The starting design is a 78-residue minibinder that rests its third and fourth helices against a mostly helical surface of the target, a J domain-containing protein from a Myxococcales bacterium. All structures here are computed, and the effect of each change is inferred from how a prediction rates the interface, not from measurement.

Target sequence, possibly one domain of the protein: MSADWRTAVLRVAQRLDQLNYFQLLNLKQDASGTEIRGGFRRLAQHYHPDRLGGMDDPELHQAVSAIYRRITEAYSTLRNPITKAAYIEGLEGGELRLDTGKVRSRSLARKKAEEPGKTEAGKRHYQAALAALEKGDLRAAKSEIRSALLFERDEPGFQALLKRIESG

Starting binder: MRKVDYKGMTLSEFLRKESEYQGIPLDDDFYESIDKLSPKFKKRVKEEVEEYAAEEGFSEEEFKEMVETLKEYLKSKQ

Co-folded model of the target and the binder:
Amino acid sequence: MSADWRTAVLRVAQRLDQLNYFQLLNLKQDASGTEIRGGFRRLAQHYHPDRLGGMDDPELHQAVSAIYRRITEAYSTLRNPITKAAYIEGLEGGELRLDTGKVRSRSLARKKAEEPGKTEAGKRHYQAALAALEKGDLRAAKSEIRSALLFERDEPGFQALLKRIESG
Amino acid sequence: MRKVDYKGMTLSEFLRKESEYQGIPLDDDFYESIDKLSPKFKKRVKEEVEEYAAEEGFSEEEFKEMVETLKEYLKSKQ
Repeated sequence: MSADWRTAVLRVAQRLDQLNYFQLLNLKQDASGTEIRGGFRRLAQHYHPDRLGGMDDPELHQAVSAIYRRITEAYSTLRNPITKAAYIEGLEGGELRLDTGKVRSRSLARKKAEEPGKTEAGKRHYQAALAALEKGDLRAAKSEIRSALLFERDEPGFQALLKRIESG
Repeated sequence: MRKVDYKGMTLSEFLRKESEYQGIPLDDDFYESIDKLSPKFKKRVKEEVEEYAAEEGFSEEEFKEMVETLKEYLKSKQ
């Protein structure tokens, strides 16, 4: 394994939350089913966890695992014509990920009705902050909620989440 | 029988025909819910279904998965 490969992997992992599913697979949005399958297979082989066997590099292991899970999520969404159509609809509204746990979609819709925010950008950053908190990444959570506040500075729900993040 | 020309069908017409072919019954409430989806979304789904089916058609498992996905999507839009 080359140092160039390690650097590239860490860079990709850092940007996962900034890319839509087509970008994650190195595809255009008009990619065919054959192109989607081929793109996934190439990336799955490139980022296969077995390439790390025995390495004592926790940061690289976490990065490869995150990438592999995300490209798998992208593929499972884009290979199904229904979830692909739903994903593209959400992408037009700025959503970079489809909720793969659609079994919980009704509870998420109820939570979204109670969700703070009036702008799509503010809501998107708020949701990203919640996702980062779930992963325990307080720095990312703080960055995302501050971005939400740039769109809606006086939103009480955003300010409350920022206080929660800062108090630990 | 595997190759069915889906062009020109509505989403509901496709689902009825495929349901009959695969032997997987779907009730009238499901078809009514499908018909209430936005025209833009229904058109996009039909385009993706046509592209998906163009070379291989649908296996029974793929059709079941598509139906379950549609049911989940319909629940999210209530």

On binder helix 3, Phe41, Val45, Val49 and Tyr52 cover target Pro81, Ala85 and Ala86. Binder Lys40 and Arg44 form salt bridges with target Glu92, as does binder Glu48 with target Lys84. On helix 4, Met66, Thr69 and Leu70 surround target Ile82, while binder Tyr73 and Lys77 engage target Glu89. Every change below is made in the binder.

## Design 1

Q: What follows from changing methionine 66 to phenylalanine, threonine 69 to aspartate and leucine 70 to tyrosine?

A: The combination is predicted to impair binding and is dropped. All three original residues touch target Ile82, and binder Thr69 also hydrogen-bonds to target Asn80. The variant cannot be placed reliably, so crowding of the isoleucine by two new rings is only a possible explanation.

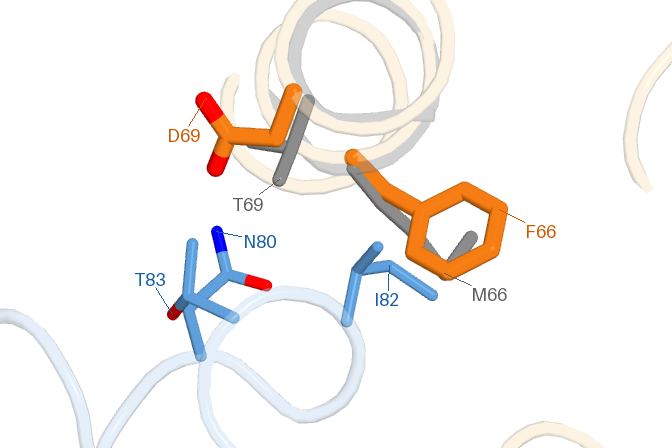
Threonine 69 to aspartate and methionine 66 to phenylalanine, overlaid on the earlier pose, with old side chains gray, new ones orange and target Asn80, Ile82 and Thr83 blue. Dashes in these pictures mark polar contacts in a single prediction; the description keeps to bonds found in a majority of the models.

## Design 2

Q: What does changing only threonine 69 to serine do?

A: It is predicted to improve binding greatly, giving the best design so far. Serine keeps the hydrogen bond to target Asn80 and the contact with target Ile82. Binder Met66 now also reaches target Pro81, and binder Tyr73 settles against target Glu89. Shedding a methyl group while keeping the hydroxyl may let helix 4 sit more snugly.

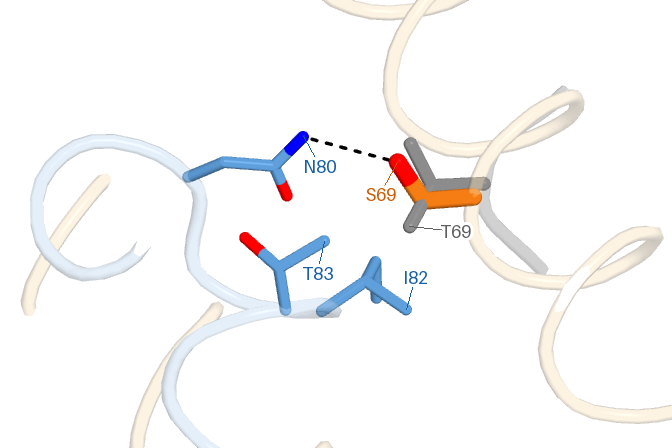
Threonine 69 to serine, beside target Asn80, Ile82 and Thr83.

## Design 3

Q: With binder Ser69 in place, how does methionine 66 to phenylalanine fare?

A: This change is predicted to impair binding, so methionine stays. The ring touches the same target residues, Pro81 and Ile82, but binder Tyr73 loses its packing against target Glu89. A flexible chain may fit here without disturbing the helix, where a rigid ring does not.

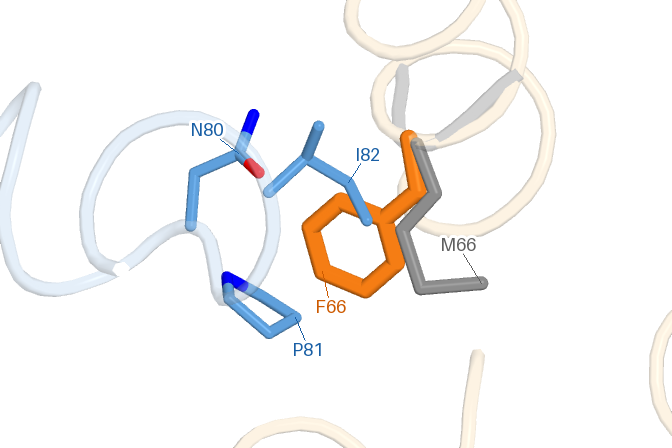
Methionine 66 to phenylalanine, near target Asn80, Pro81 and Ile82.

## Design 4

Q: What comes of changing valine 49 to phenylalanine, glutamate 51 to proline, glutamate 55 to aspartate and tyrosine 73 to leucine?

A: Together they are predicted to impair binding severely, and none is kept. No dependable arrangement emerges. Proline may distort helix 3, phenylalanine may crowd target Pro81, and leucine cannot make tyrosine's hydrogen bond to target Glu89, but these effects cannot be separated.

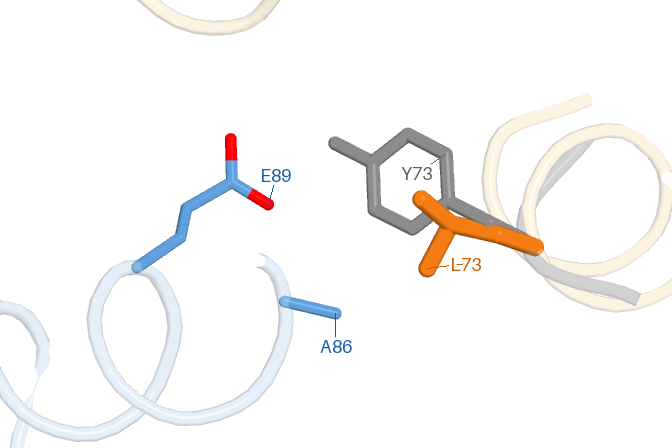
Tyrosine 73 to leucine, overlaid on the earlier pose beside target Ala86 and Glu89.

## Design 5

Q: How about glutamate 48 to phenylalanine, serine 69 to glutamine and serine 76 to tyrosine?

A: Predicted binding is about the same, and the changes are set aside. Binder Phe48 gives up the salt bridge to target Lys84 but spreads onto target Ala85 and Ile88. Binder Gln69 loses the hydrogen bond to target Asn80, and binder Tyr76 only grazes target Arg104. Gains and losses may cancel.

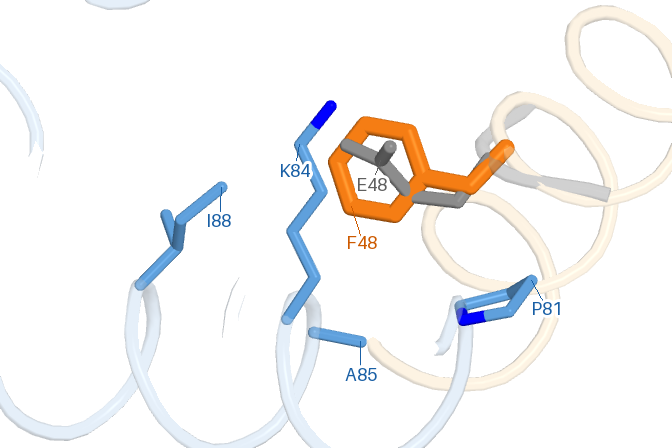
Glutamate 48 to phenylalanine, with target Pro81, Lys84, Ala85 and Ile88.

## Design 6

Q: What is the effect of leucine 70 to tyrosine by itself?

A: It is predicted to impair binding sharply and is discarded. Leucine lies against target Ile82, whereas the tyrosine variant has no trustworthy placement. The space probably cannot hold a larger ring with a polar tip, which may also help explain design 1.

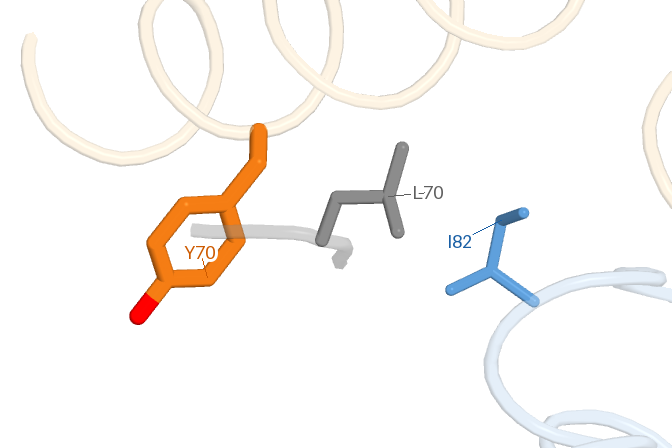
Leucine 70 to tyrosine, overlaid on the earlier pose beside target Ile82.

## Design 7

Q: What results from serine 33 to alanine, glutamate 55 to methionine and serine 69 to aspartate?

A: Binding is predicted to stay roughly level, so design 2 remains the best design so far. Binder Asp69 keeps serine's contacts and adds a salt bridge to target Arg106, while binder Met55 meets target Gly33 and Thr34. Perhaps offsetting this, binder Glu65 and Met66 let go of target Arg79 and Pro81, respectively. Binder position 33 makes no lasting contact.

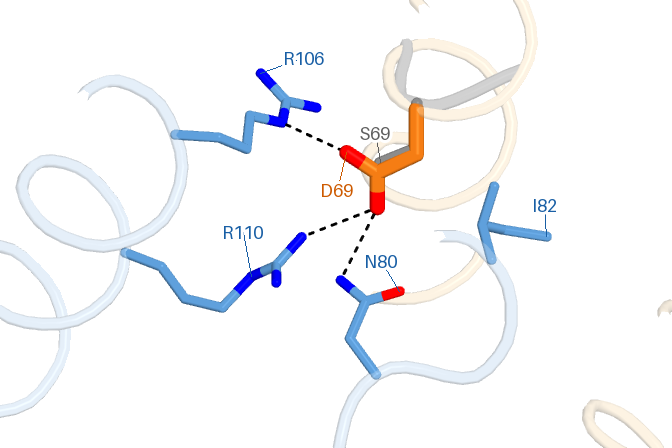
Serine 69 to aspartate, with target Asn80, Ile82, Arg106 and Arg110.

## Design 8

Q: What happens on changing glutamate 48 to tyrosine, glutamate 56 to tyrosine and lysine 75 to glutamate?

A: The set is predicted to improve binding, and all three are carried forward. Binder Tyr48 loses the salt bridge but lies across target Pro81, Lys84 and Ala85, whose hydrocarbon portions suit a ring. Binder Tyr56 reaches target Arg37, while binder Glu75 has no stable partner. Binder Glu51 and Tyr52 also gain hydrogen bonds to the target backbone at Gly33 and Leu78. No single change can take the credit.

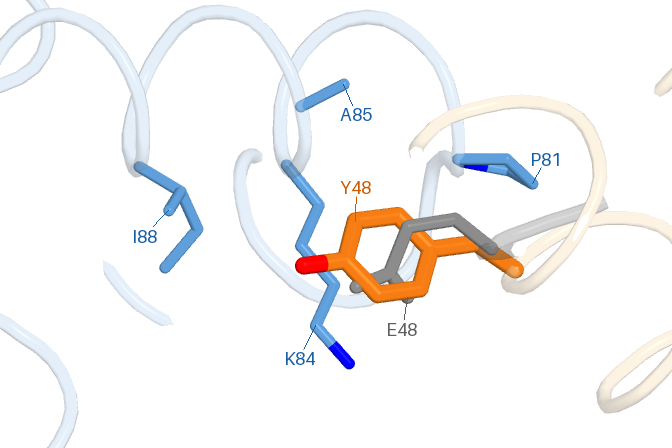
Glutamate 48 to tyrosine, with target Pro81, Lys84, Ala85 and Ile88.

## Design 9

Q: How do lysine 40 to tyrosine, tyrosine 48 to glutamine, glutamate 51 to glycine and glutamate 55 to threonine fare?

A: They are predicted to impair binding heavily and are not kept. The new contacts are too uncertain to read. Losing the salt bridge to target Glu92 and the ring over target Pro81 could both matter, and glycine may loosen helix 3.

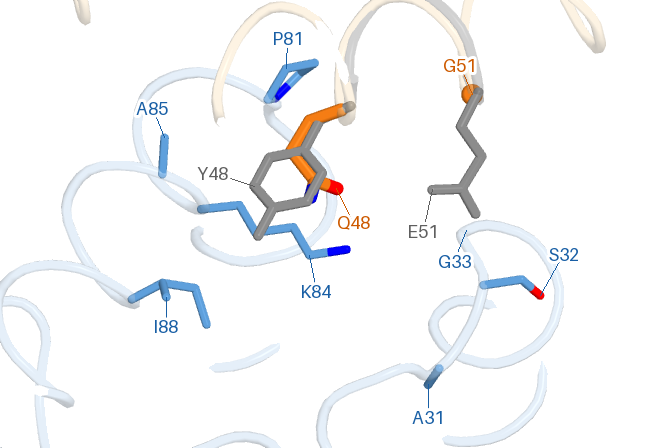
Tyrosine 48 to glutamine and glutamate 51 to glycine, overlaid on the earlier pose near target Gly33, Pro81 and Lys84.

## Design 10

Q: What about lysine 40 to glutamate, tyrosine 48 to aspartate and glutamate 51 to phenylalanine?

A: This trio is predicted to impair binding greatly and is dropped. Binder Glu40 puts a negative charge beside target Glu92, probably turning attraction into repulsion. Binder Asp48 restores a salt bridge to target Lys84 but no longer covers target Ala85, and binder Phe51 loses the hydrogen bond to target Gly33.

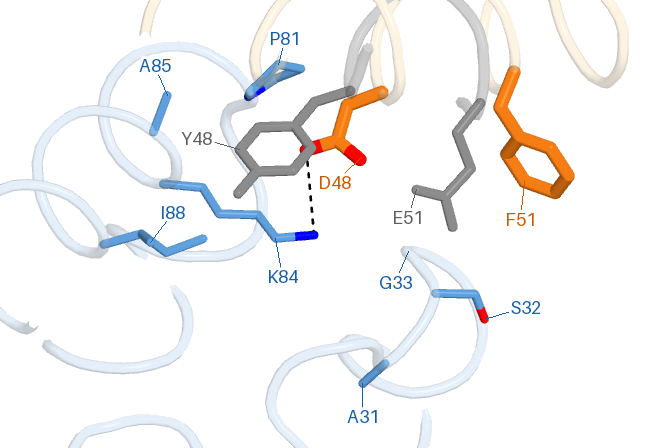
Tyrosine 48 to aspartate and glutamate 51 to phenylalanine, near target Gly33, Pro81, Lys84 and Ala85.

## Design 11

Q: What follows from tyrosine 48 to tryptophan, leucine 70 to isoleucine and tyrosine 73 to serine?

A: Predicted binding is much impaired, so design 8 stands. Without a reliable placement, the cause is uncertain. Serine is probably too short to replace tyrosine against target Ala86 and Glu89, while the bulkier tryptophan and differently branched isoleucine may fit poorly at target Pro81 and Ile82.

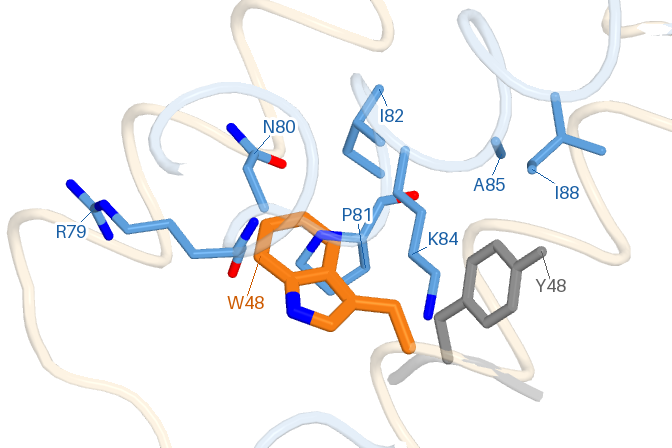
Tyrosine 48 to tryptophan, overlaid on the earlier pose near target Pro81, Lys84 and Ala85.

## Design 12

Q: What comes of lysine 40 to glutamate, tyrosine 52 to aspartate, glutamate 55 to asparagine and methionine 66 to leucine?

A: These changes are predicted to impair binding severely and are discarded. Binder Tyr52 normally touches target Gly33, Arg79 and Pro81 and hydrogen-bonds to target Leu78 and Lys84, a span aspartate is unlikely to cover. Repulsion from target Glu92 may add to the cost, though no clear bound arrangement is available to check.

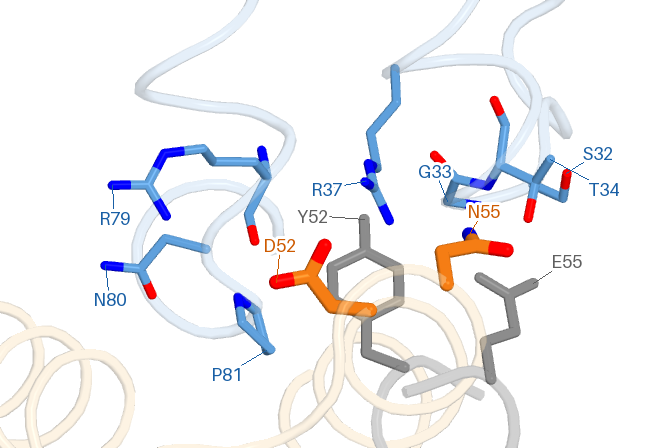
Tyrosine 52 to aspartate and glutamate 55 to asparagine, overlaid on the earlier pose near target Gly33, Thr34, Arg79 and Pro81.

## Design 13

Q: What do arginine 44 to alanine, tyrosine 48 to histidine and glutamate 75 to aspartate do?

A: They are predicted to impair binding strongly, and none is retained. Binder Ala44 loses the salt bridge to target Glu92 and the packing against target Ile88, and binder Tyr52 and Phe58 shed contacts too. Since binder His48 keeps tyrosine's partners and binder Asp75 merely brushes target Arg110, the missing arginine is the likeliest cause.

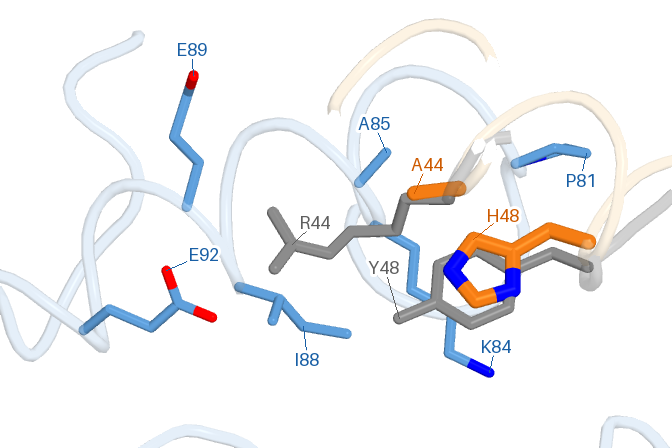
Tyrosine 48 to histidine and arginine 44 to alanine, with target Pro81, Ala85, Ile88 and Glu92.

## Design 14

Q: How about arginine 44 to lysine, tyrosine 52 to isoleucine and glutamate 75 to asparagine?

A: The set is predicted to impair binding and is left behind. Although still positive, binder Lys44 fails to pair with target Glu92, suggesting that arginine's reach matters. Binder Ile52 holds only target Pro81 and loses tyrosine's hydrogen bonds. Binder Asn75 has no consistent contact.

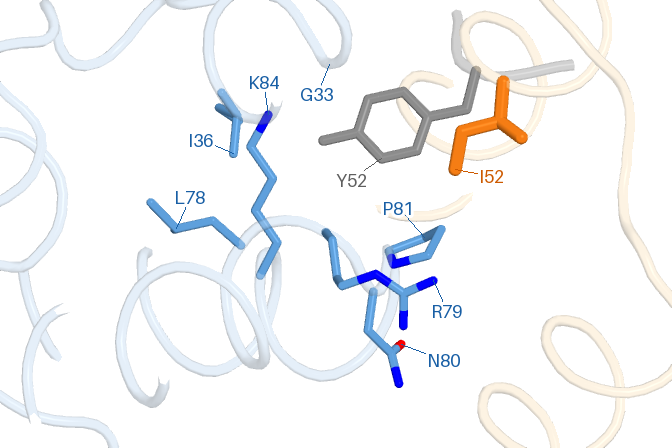
Tyrosine 52 to isoleucine, with target Gly33, Leu78, Pro81 and Lys84.

## Design 15

Q: What results from serine 12 to alanine, tyrosine 31 to phenylalanine, aspartate 35 to glutamate and tyrosine 56 to serine?

A: The combination is predicted to improve binding and becomes the best design so far. The contacts do not explain why. The first three positions make no lasting contact, binder Ser56 hardly reaches target Arg37, and binder Glu55 loses a hydrogen bond to target Thr34. The ring at binder position 56 appears dispensable.

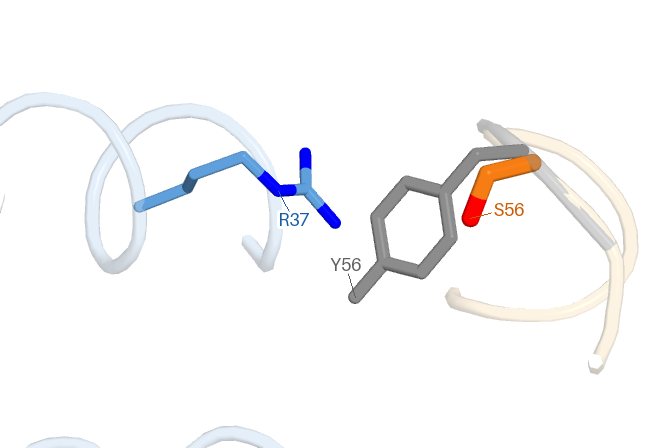
Tyrosine 56 to serine, beside target Arg37.

## Design 16

Q: What happens with lysine 40 to histidine, tyrosine 52 to phenylalanine and serine 69 to aspartate?

A: Together they are predicted to impair binding greatly and are dropped. Binder His40 loses the salt bridge to target Glu92. Binder Phe52, lacking the hydroxyl, loses the hydrogen bonds to target Leu78 and Lys84 and touches only target Pro81. Binder Asp69 keeps serine's contacts and appears tolerated in design 7, so the other two changes are more suspect.

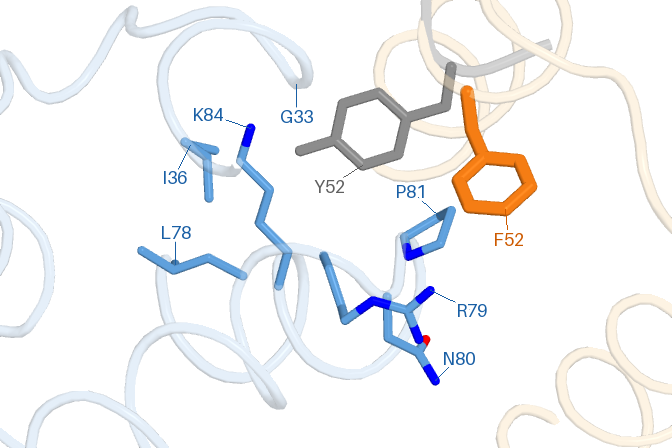
Tyrosine 52 to phenylalanine, with target Gly33, Leu78, Pro81 and Lys84.

## What the predictions favor

Design 15 is the best overall, with predicted binding far better than the starting design's. It carries binder Ala12, Phe31, Glu35, Tyr48, Ser56, Ser69 and Glu75.

Its sequence: MRKVDYKGMTLAEFLRKESEYQGIPLDDDFFESIEKLSPKFKKRVKEYVEEYAAESGFSEEEFKEMVESLKEYLESKQ

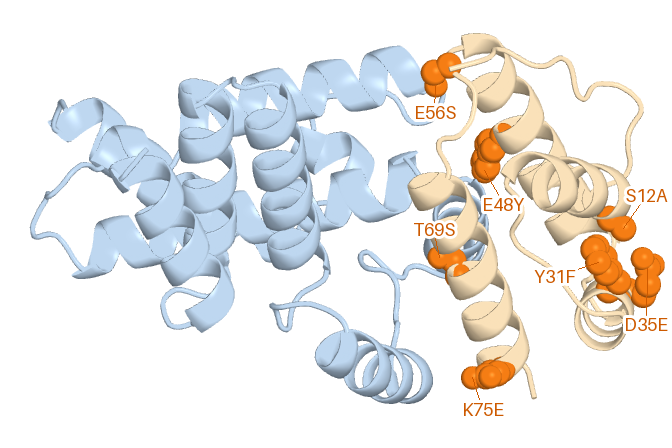
The final complex, with the target pale blue, the binder pale orange and side chains that differ from the start as orange spheres.

The predictions favor a close nonpolar fit around target Pro81 and Ile82, edged with polar contacts. On binder helix 4, that means aliphatic Met66 and Leu70, Tyr73 facing target Glu89, and a small hydrogen-bonding residue at 69, where serine is the only gain traced to a single change.

On binder helix 3, they favor Lys40 and Arg44 opposite target Glu92, tyrosine at 48 for broad packing, and tyrosine at 52 for both its ring and its hydroxyl. These preferences, like that for binder Tyr73, rest on combined changes and are less certain.

In the binder, the predictions argue against aromatic rings at 66 or 70, removing or reversing the positive charge at 40, shortening the side chains at 44, 52 or 73, and putting proline or glycine at 51 within helix 3.